An arginine, long and positively charged, sat on a helix in the site considered here. The target was a heavy-metal-associated domain-containing protein from Pseudonocardia, possibly just one domain of it, and the binder was a nanobody. Nobody made or assayed these binders, so every structure and binding effect below is a prediction.

Target: MRTMESRPAFGIVRTELAVVGMNCTSCARHVETALVTLGDVTADVDIVSATAAVTHPATLPVADLVAAIEDAGYVVVGEGAGALGAALPEAG

Starting nanobody: EVKLVESGGGLVQPGGSLRLSCAASGSVSSIYVMGWYRQTPGKQRDLVADIDDDGDTFYGDSVKGRFTISRDNTKNTVYLQMNSLKPEDTAVYYCYGITTEKTAYWGQGTQVTVSS

Structure prediction before any mutation:
Amino acid sequence: MRTMESRPAFGIVRTELAVVGMNCTSCARHVETALVTLGDVTADVDIVSATAAVTHPATLPVADLVAAIEDAGYVVVGEGAGALGAALPEAG
Amino acid sequence: EVKLVESGGGLVQPGGSLRLSCAASGSVSSIYVMGWYRQTPGKQRDLVADIDDDGDTFYGDSVKGRFTISRDNTKNTVYLQMNSLKPEDTAVYYCYGITTEKTAYWGQGTQVTVSS
């Protein structure tokens, strides 16, 4: 496997985002579509947990993932594993 | 491997209509979603519309009510009926397909120009 491309192909990372506004089955698909079409991105979107688990190149900033989701009409409220169900609840 | 071929672009007057087609070939049984993005020079791309294999549709806010997406699974073809076209709809329209393995495939694009 050889590539002479100028952009780096190193560093695949997984980012988990908390996404609100997904109230239907097709909503998860729309978030997935917005992410996958960025290129070199795969996404697993779960309505029940309100999360998007995104596997992407390290060279693709998380801000671009967030922008893609928000351009699709949803709101990103957190980053990191299980942000909505994180160990750091608002009320403590 | 999936190949997507768009057709139906062109020049149209404001208020006019166009119908885009995108035919998929290759490993088409794995295609779960088909749809369109568009790219206007100097702007971020817009998700125009897509449709899944159950017939669920999504439309971008700027085209809702004016554009209609439909799919013929027997021909592995998706159609975008564009009505009430505005100069702001001028863009290259790219067909895309997403497989059940979450891989995206793209067509080469078709130019739509709305000009008085």

Numbering runs sequentially along each chain, with no antibody scheme. Every change was made in the nanobody, on the running best. The starting design could not be placed on the target with confidence.

## Round 1: Phe58→Ser

The predicted affinity of the Phe58→Ser variant came out ahead of the starting design. The nanobody now took up a defined position, with this CDR2 serine against the target's His30. Removing a bulky ring may have let the loop settle, though there were no reliable earlier contacts to compare. Ser58 was carried forward.

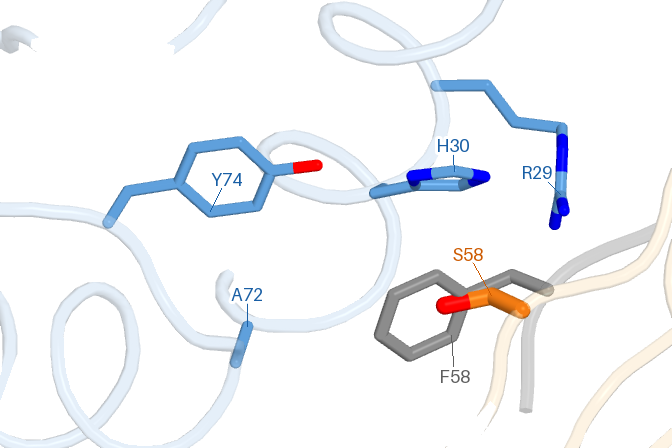
Phe58→Ser near target Arg29, His30, Ala72 and Tyr74, with the old side chain gray, the new one orange and target residues blue. Only one of the repeated predictions is pictured each time, with dashes for its possible hydrogen bonds; only those that persist from model to model count as bonds in the text.

## Round 2: Asp52→Glu

With Asp52→Glu applied, binding was predicted to weaken sharply. Asp52, in CDR2, had rested against the target's Arg29 and formed a salt bridge with it, whereas the variant had no dependable placement. Glutamate keeps the charge but reaches one carbon farther, so the trouble was probably geometric.

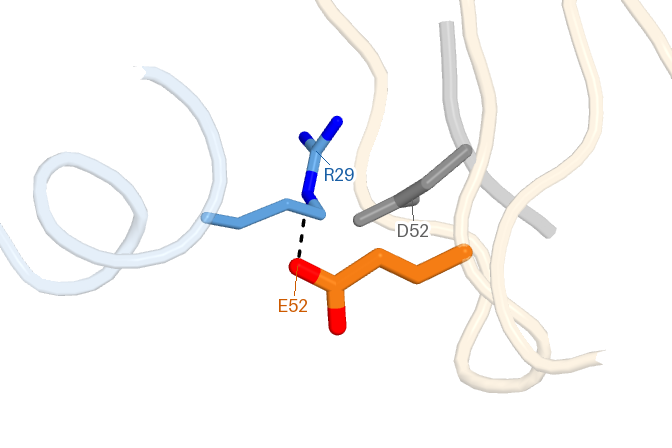
Asp52→Glu beside target Arg29.

## Round 3: Lys102→Asp

Computed affinity after Lys102→Asp stood far below that of the running best. This CDR3 lysine had lain along the target's Glu32 and paired with its charge. Aspartate would replace that attraction with repulsion, which likely explains why the model could no longer position the nanobody reliably.

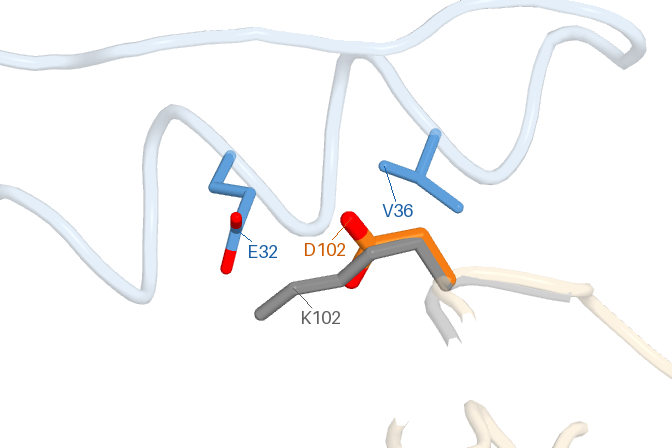
Lys102→Asp overlaid on the earlier pose, with target Glu32 and Val36.

## Round 4: Thr57→Val

The Thr57→Val form was predicted to perform on a par with the running best. Both side chains at this CDR2 position only grazed the target's Arg29 and His30. They are similar in shape, and trading a hydroxyl for a methyl apparently mattered little with so slight a contact. Thr57 stayed.

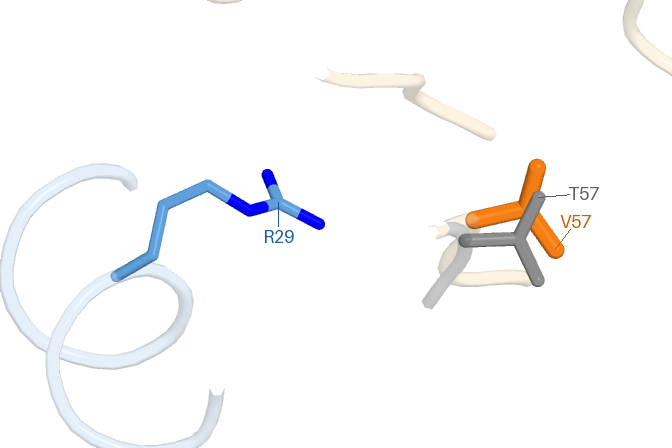
Thr57→Val near target Arg29.

## Round 5: Asp50→Glu

Set against the running best, the Asp50→Glu variant came out far behind in modelled affinity. Asp50 in CDR2 had also been salt-bridged to the target's Arg29, and lengthening it left the complex uncertain. Charge alone seemed insufficient, presumably because the carboxylate had to sit at a suitable distance and angle.

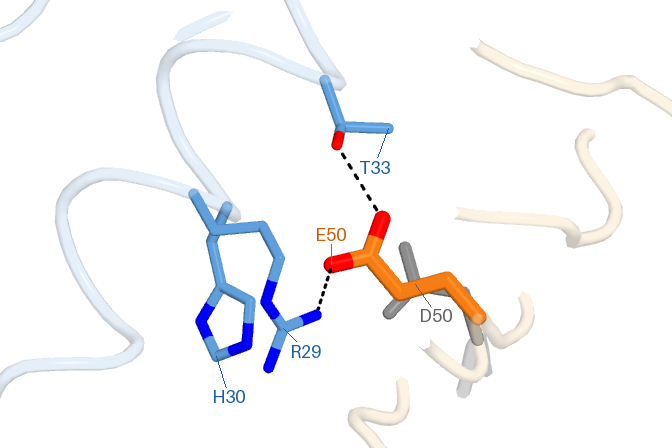
Asp50→Glu with target Arg29, His30 and Thr33.

## Round 6: Ser58→Leu

When Ser58→Leu was applied, the predicted hold on the target strengthened. Serine had touched only the target's His30, while leucine kept that contact and also reached Ala72. A medium-sized hydrophobic side chain plausibly filled the space between the histidine ring and the alanine methyl. Leu58 became part of the running best.

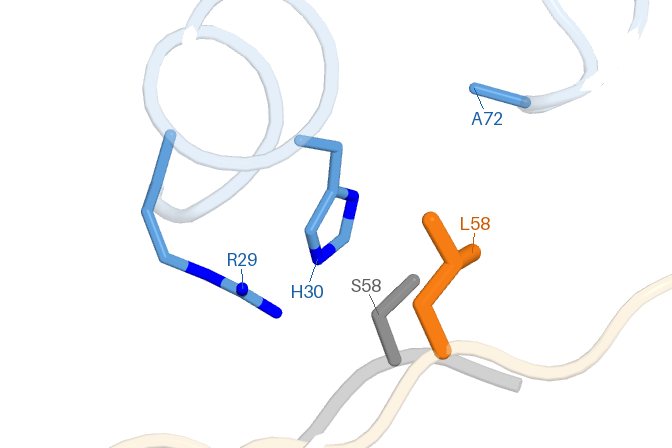
Ser58→Leu with target Arg29, His30 and Ala72.

## Round 7: Tyr96→His

Expected affinity after Tyr96→His stood about level with that of the running best. The CDR3 tyrosine had leaned on the target's Thr33 and Thr37. Histidine gave up Thr33 but added a hydrogen bond to Thr37, and the binder's Lys102 picked up contact with target Val36.

Meanwhile, the binder's Tyr32 lost its hydrogen bond to Glu32, and its Arg45 lost those to the backbone of Ala34 and Thr37. Gains and losses seem to have cancelled, and Tyr96 remained.

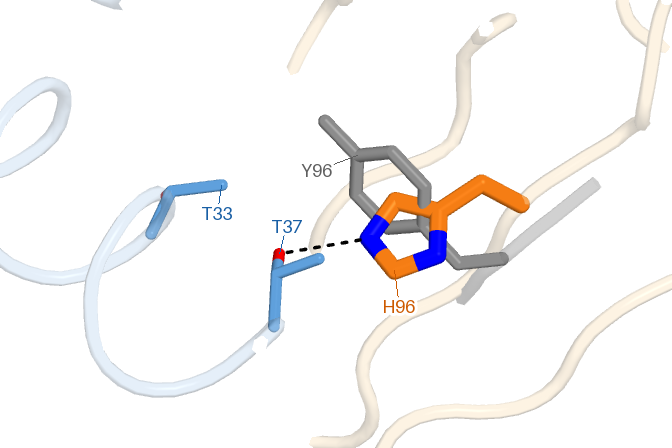
Tyr96→His with target Thr33 and Thr37.

## Round 8: Val33→Glu

The Val33→Glu form performed far worse than the running best in the prediction. Val33, in CDR1, had nestled against the target's Arg29, and the variant found no convincing fit. An acid next to an arginine sounds attractive, but this one was longer than valine and would have joined an already acidic cluster on the binder, so crowding or repulsion may have prevailed.

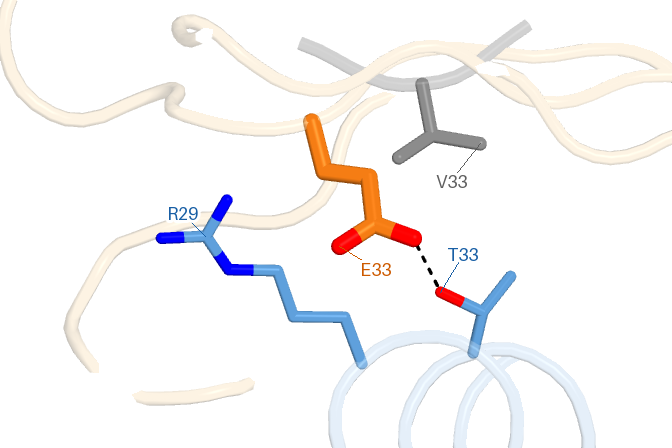
Val33→Glu with target Arg29 and Thr33.

## Round 9: Tyr32→Ile

The computed affinity of the Tyr32→Ile variant came out well behind the running best. This CDR1 tyrosine had lain against the target's Arg29 while hydrogen-bonding to Glu32. Isoleucine has neither a flat ring nor a hydroxyl, and losing both may be why the binding arrangement became unclear.

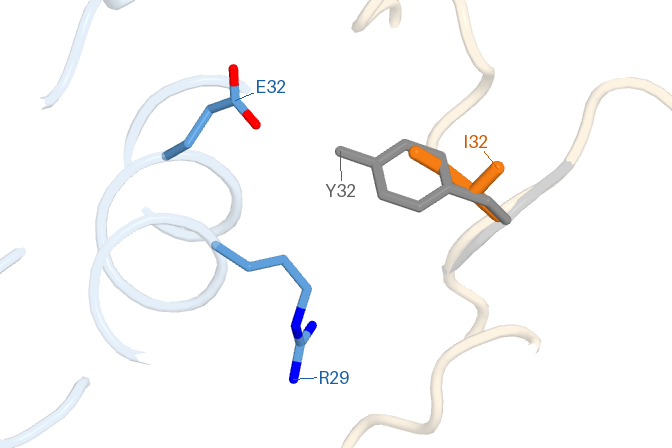
Tyr32→Ile overlaid on the earlier pose, with target Arg29 and Glu32.

## Round 10: Leu58→Ile

With Leu58→Ile applied, predicted binding weakened greatly. Isoleucine kept the target's His30 but left Ala72, touching Ser26 and Arg29 instead. The binder's Asp56 gained a backbone hydrogen bond to Arg29, and its Asp46 moved away from the like-charged Asp71. However, the binder's Tyr32 came off Arg29, and Leu47 lost its backbone hydrogen bond to Asp71.

Isoleucine branches closer to the backbone than leucine, and that difference in shape appears to have shifted the wider interface.

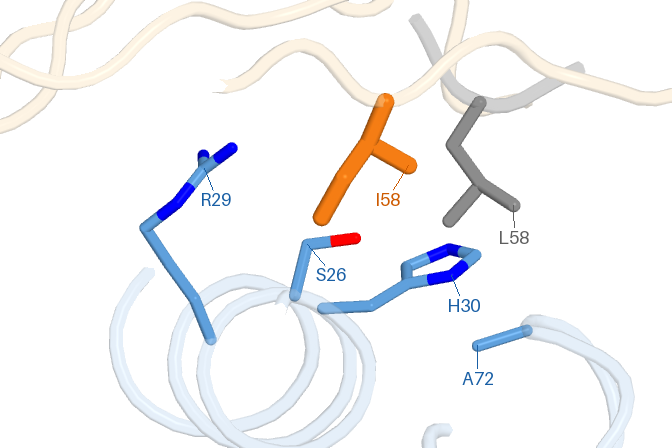
Leu58→Ile with target Ser26, Arg29, His30 and Ala72.

## Round 11: Asp56→Ser

Modelled affinity after Asp56→Ser fell far below that of the running best. Asp56 in CDR2 had hydrogen-bonded to the target's Ser26 and His30 and formed a salt bridge with Arg29. A short, neutral serine probably could not tie these together, and no trustworthy complex emerged.

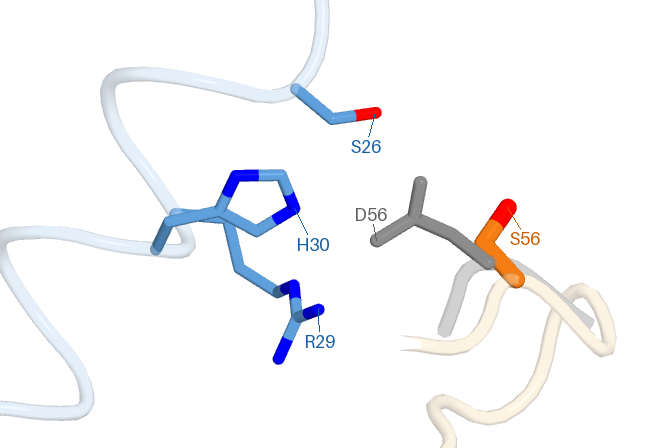
Asp56→Ser overlaid on the earlier pose, with target Ser26, Arg29 and His30.

## Round 12: Ile98→Tyr

Against the target, the Ile98→Tyr form was expected to do much worse than the running best. The CDR3 isoleucine had fitted against target Thr33, Val36 and Thr37, whose methyl groups suit an aliphatic partner. With tyrosine the nanobody's position was unresolved, perhaps because the long, rigid side chain did not fit that patch.

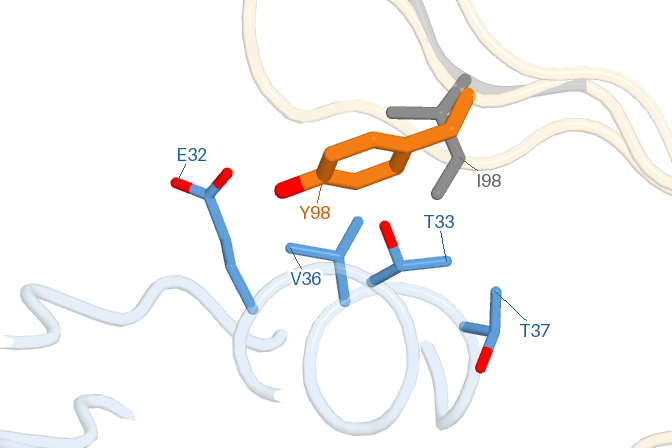
Ile98→Tyr overlaid on the earlier pose, with target Glu32, Thr33, Val36 and Thr37.

## Round 13: Val33→His

The Val33→His variant came out far behind the running best in predicted affinity. Valine's contact with the target's Arg29 gave way to an uncertain complex, as it had with glutamate. Since histidine is not acidic, extra size or polarity looked a likelier common cause than negative charge.

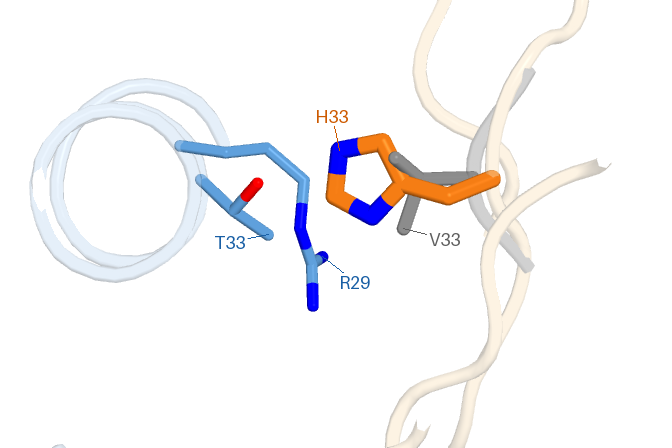
Val33→His overlaid on the earlier pose, with target Arg29 and Thr33.

## Round 14: Tyr96→Phe

When Tyr96→Phe was applied, binding was predicted to strengthen greatly. Phenylalanine touched the same target residues as tyrosine, Thr33 and Thr37, so the contacts alone did not explain the gain. Possibly this spot preferred a wholly nonpolar ring, which would also fit the polar histidine having brought no benefit. Phe96 joined Leu58 in the running best.

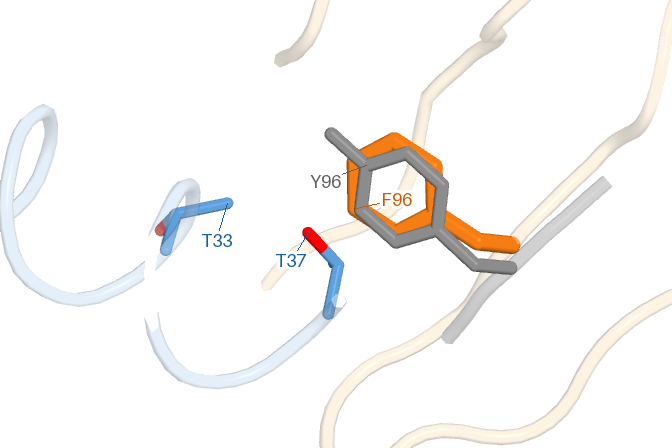
Tyr96→Phe with target Thr33 and Thr37.

## Round 15: Asp52→Gly

Computed affinity after Asp52→Gly stood roughly level with that of the running best. The salt bridge to the target's Arg29 disappeared, and glycine only brushed that residue. The bridge therefore seemed dispensable, perhaps because the binder's Asp50 and Asp56 were still available to the arginine. Asp52 was retained.

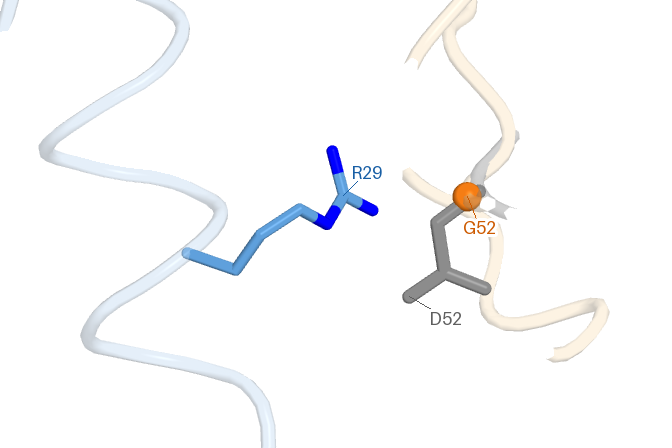
Asp52→Gly beside target Arg29.

## Round 16: Asp52→Asn

The Asp52→Asn form was predicted to perform far worse than the running best. Asparagine is about the size of aspartate but cannot make its salt bridge to the target's Arg29, and the variant had no reliable placement. Lost charge could hardly be the whole reason, given glycine. A mismatched side chain here may cost more than an empty space.

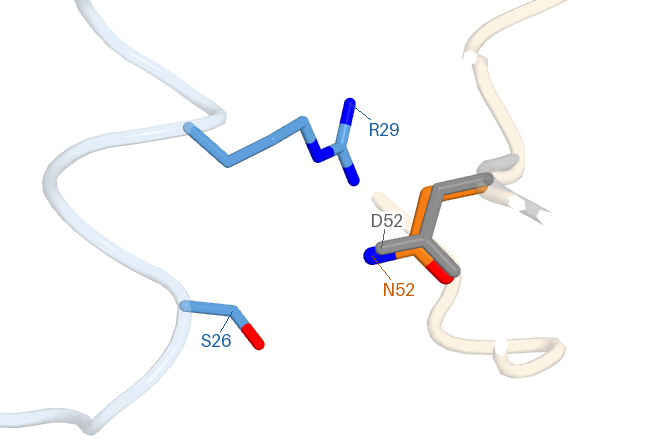
Asp52→Asn overlaid on the earlier pose, with target Ser26 and Arg29.

## Round 17: Leu58→Phe

The modelled affinity of the Leu58→Phe variant, which restored the starting residue, came out far behind the running best. Phenylalanine met the target's His30 but not Ala72. In the binder's framework, Arg45 lost its packing against Thr37 and its hydrogen bond to the Ala34 backbone, and Leu47 lost its backbone bond to Asp71. The ring probably displaced the nanobody, consistent with round 1.

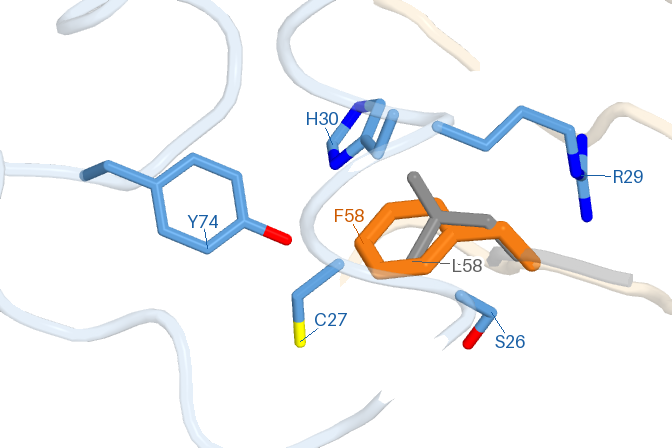
Leu58→Phe with the earlier binder overlaid on the new pose, near target Ser26, Arg29, His30 and Tyr74.

## Round 18: Asp52→Glu

With Asp52→Glu applied again, now alongside Leu58 and Phe96, predicted binding weakened sharply. Aspartate's close contact and salt bridge with the target's Arg29 once more gave way to an undefined complex. Improvements elsewhere apparently did not make room for the longer acid.

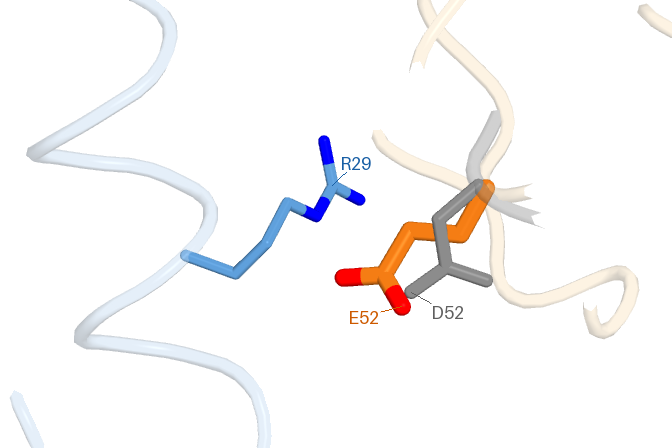
Asp52→Glu overlaid on the earlier pose, with target Arg29.

## Round 19: Val33→Tyr

Expected affinity after Val33→Tyr stood far below that of the running best. Valine by then only skimmed the target's Arg29 and Thr33, yet the tyrosine variant could not be placed convincingly. All the replacements tried here were larger and more polar, suggesting that even a lightly touching position can have little room to spare.

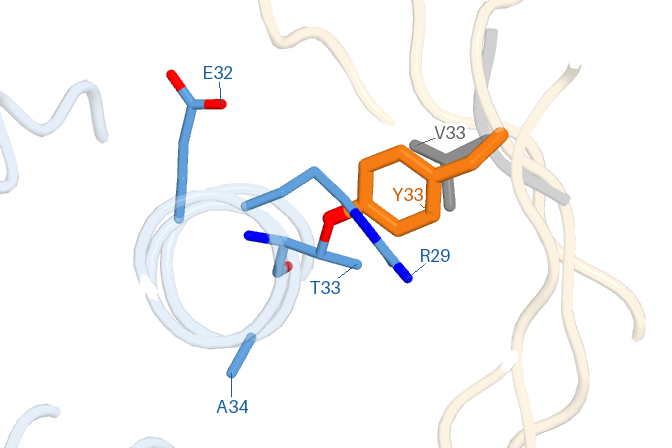
Val33→Tyr overlaid on the earlier pose, with target Arg29, Glu32, Thr33 and Ala34.

## What the predictions favored

The best design overall came from round 14 and differed from the start by Phe58→Leu and Tyr96→Phe. It was predicted to bind far better than the start, with a confidently modelled interface.

Final nanobody: EVKLVESGGGLVQPGGSLRLSCAASGSVSSIYVMGWYRQTPGKQRDLVADIDDDGDTLYGDSVKGRFTISRDNTKNTVYLQMNSLKPEDTAVYYCFGITTEKTAYWGQGTQVTVSS

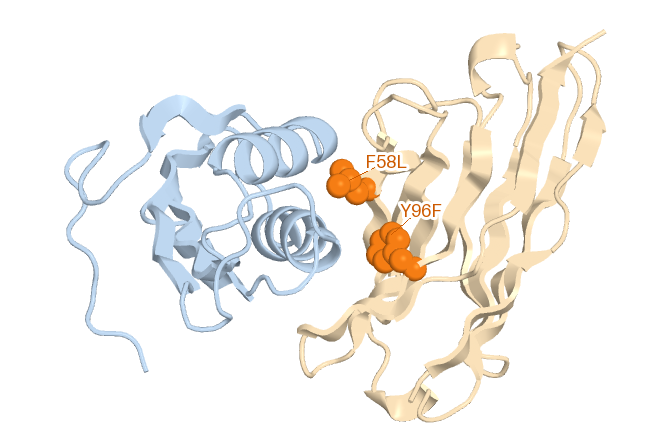
The whole final complex, with the target pale blue, the binder pale orange and the side chains that differ from the start as orange spheres.

Around the target's Arg29, the predictions favored short acids on the binder: Asp50, Asp56, which also engaged Ser26 and His30, and Asp52, where glycine was tolerated too. The target's Glu32 was best served by the positive Lys102 and by Tyr32, whose ring also lay against Arg29.

Elsewhere they favored nonpolar side chains of well-matched shape: Leu58 against target His30 and Ala72, Phe96 against Thr33 and Thr37, and Ile98 against those threonines and Val36. The binder's framework Tyr37, Arg45 and Trp106 also met Thr37, and Leu47 made a backbone hydrogen bond to Asp71, though none of these was varied.

On the binder, the predictions argued against longer acids at 50 or 52, asparagine at 52, serine at 56, an acid at 102, isoleucine at 32 or 58, aromatic bulk at 58 or 98, and larger polar side chains at 33.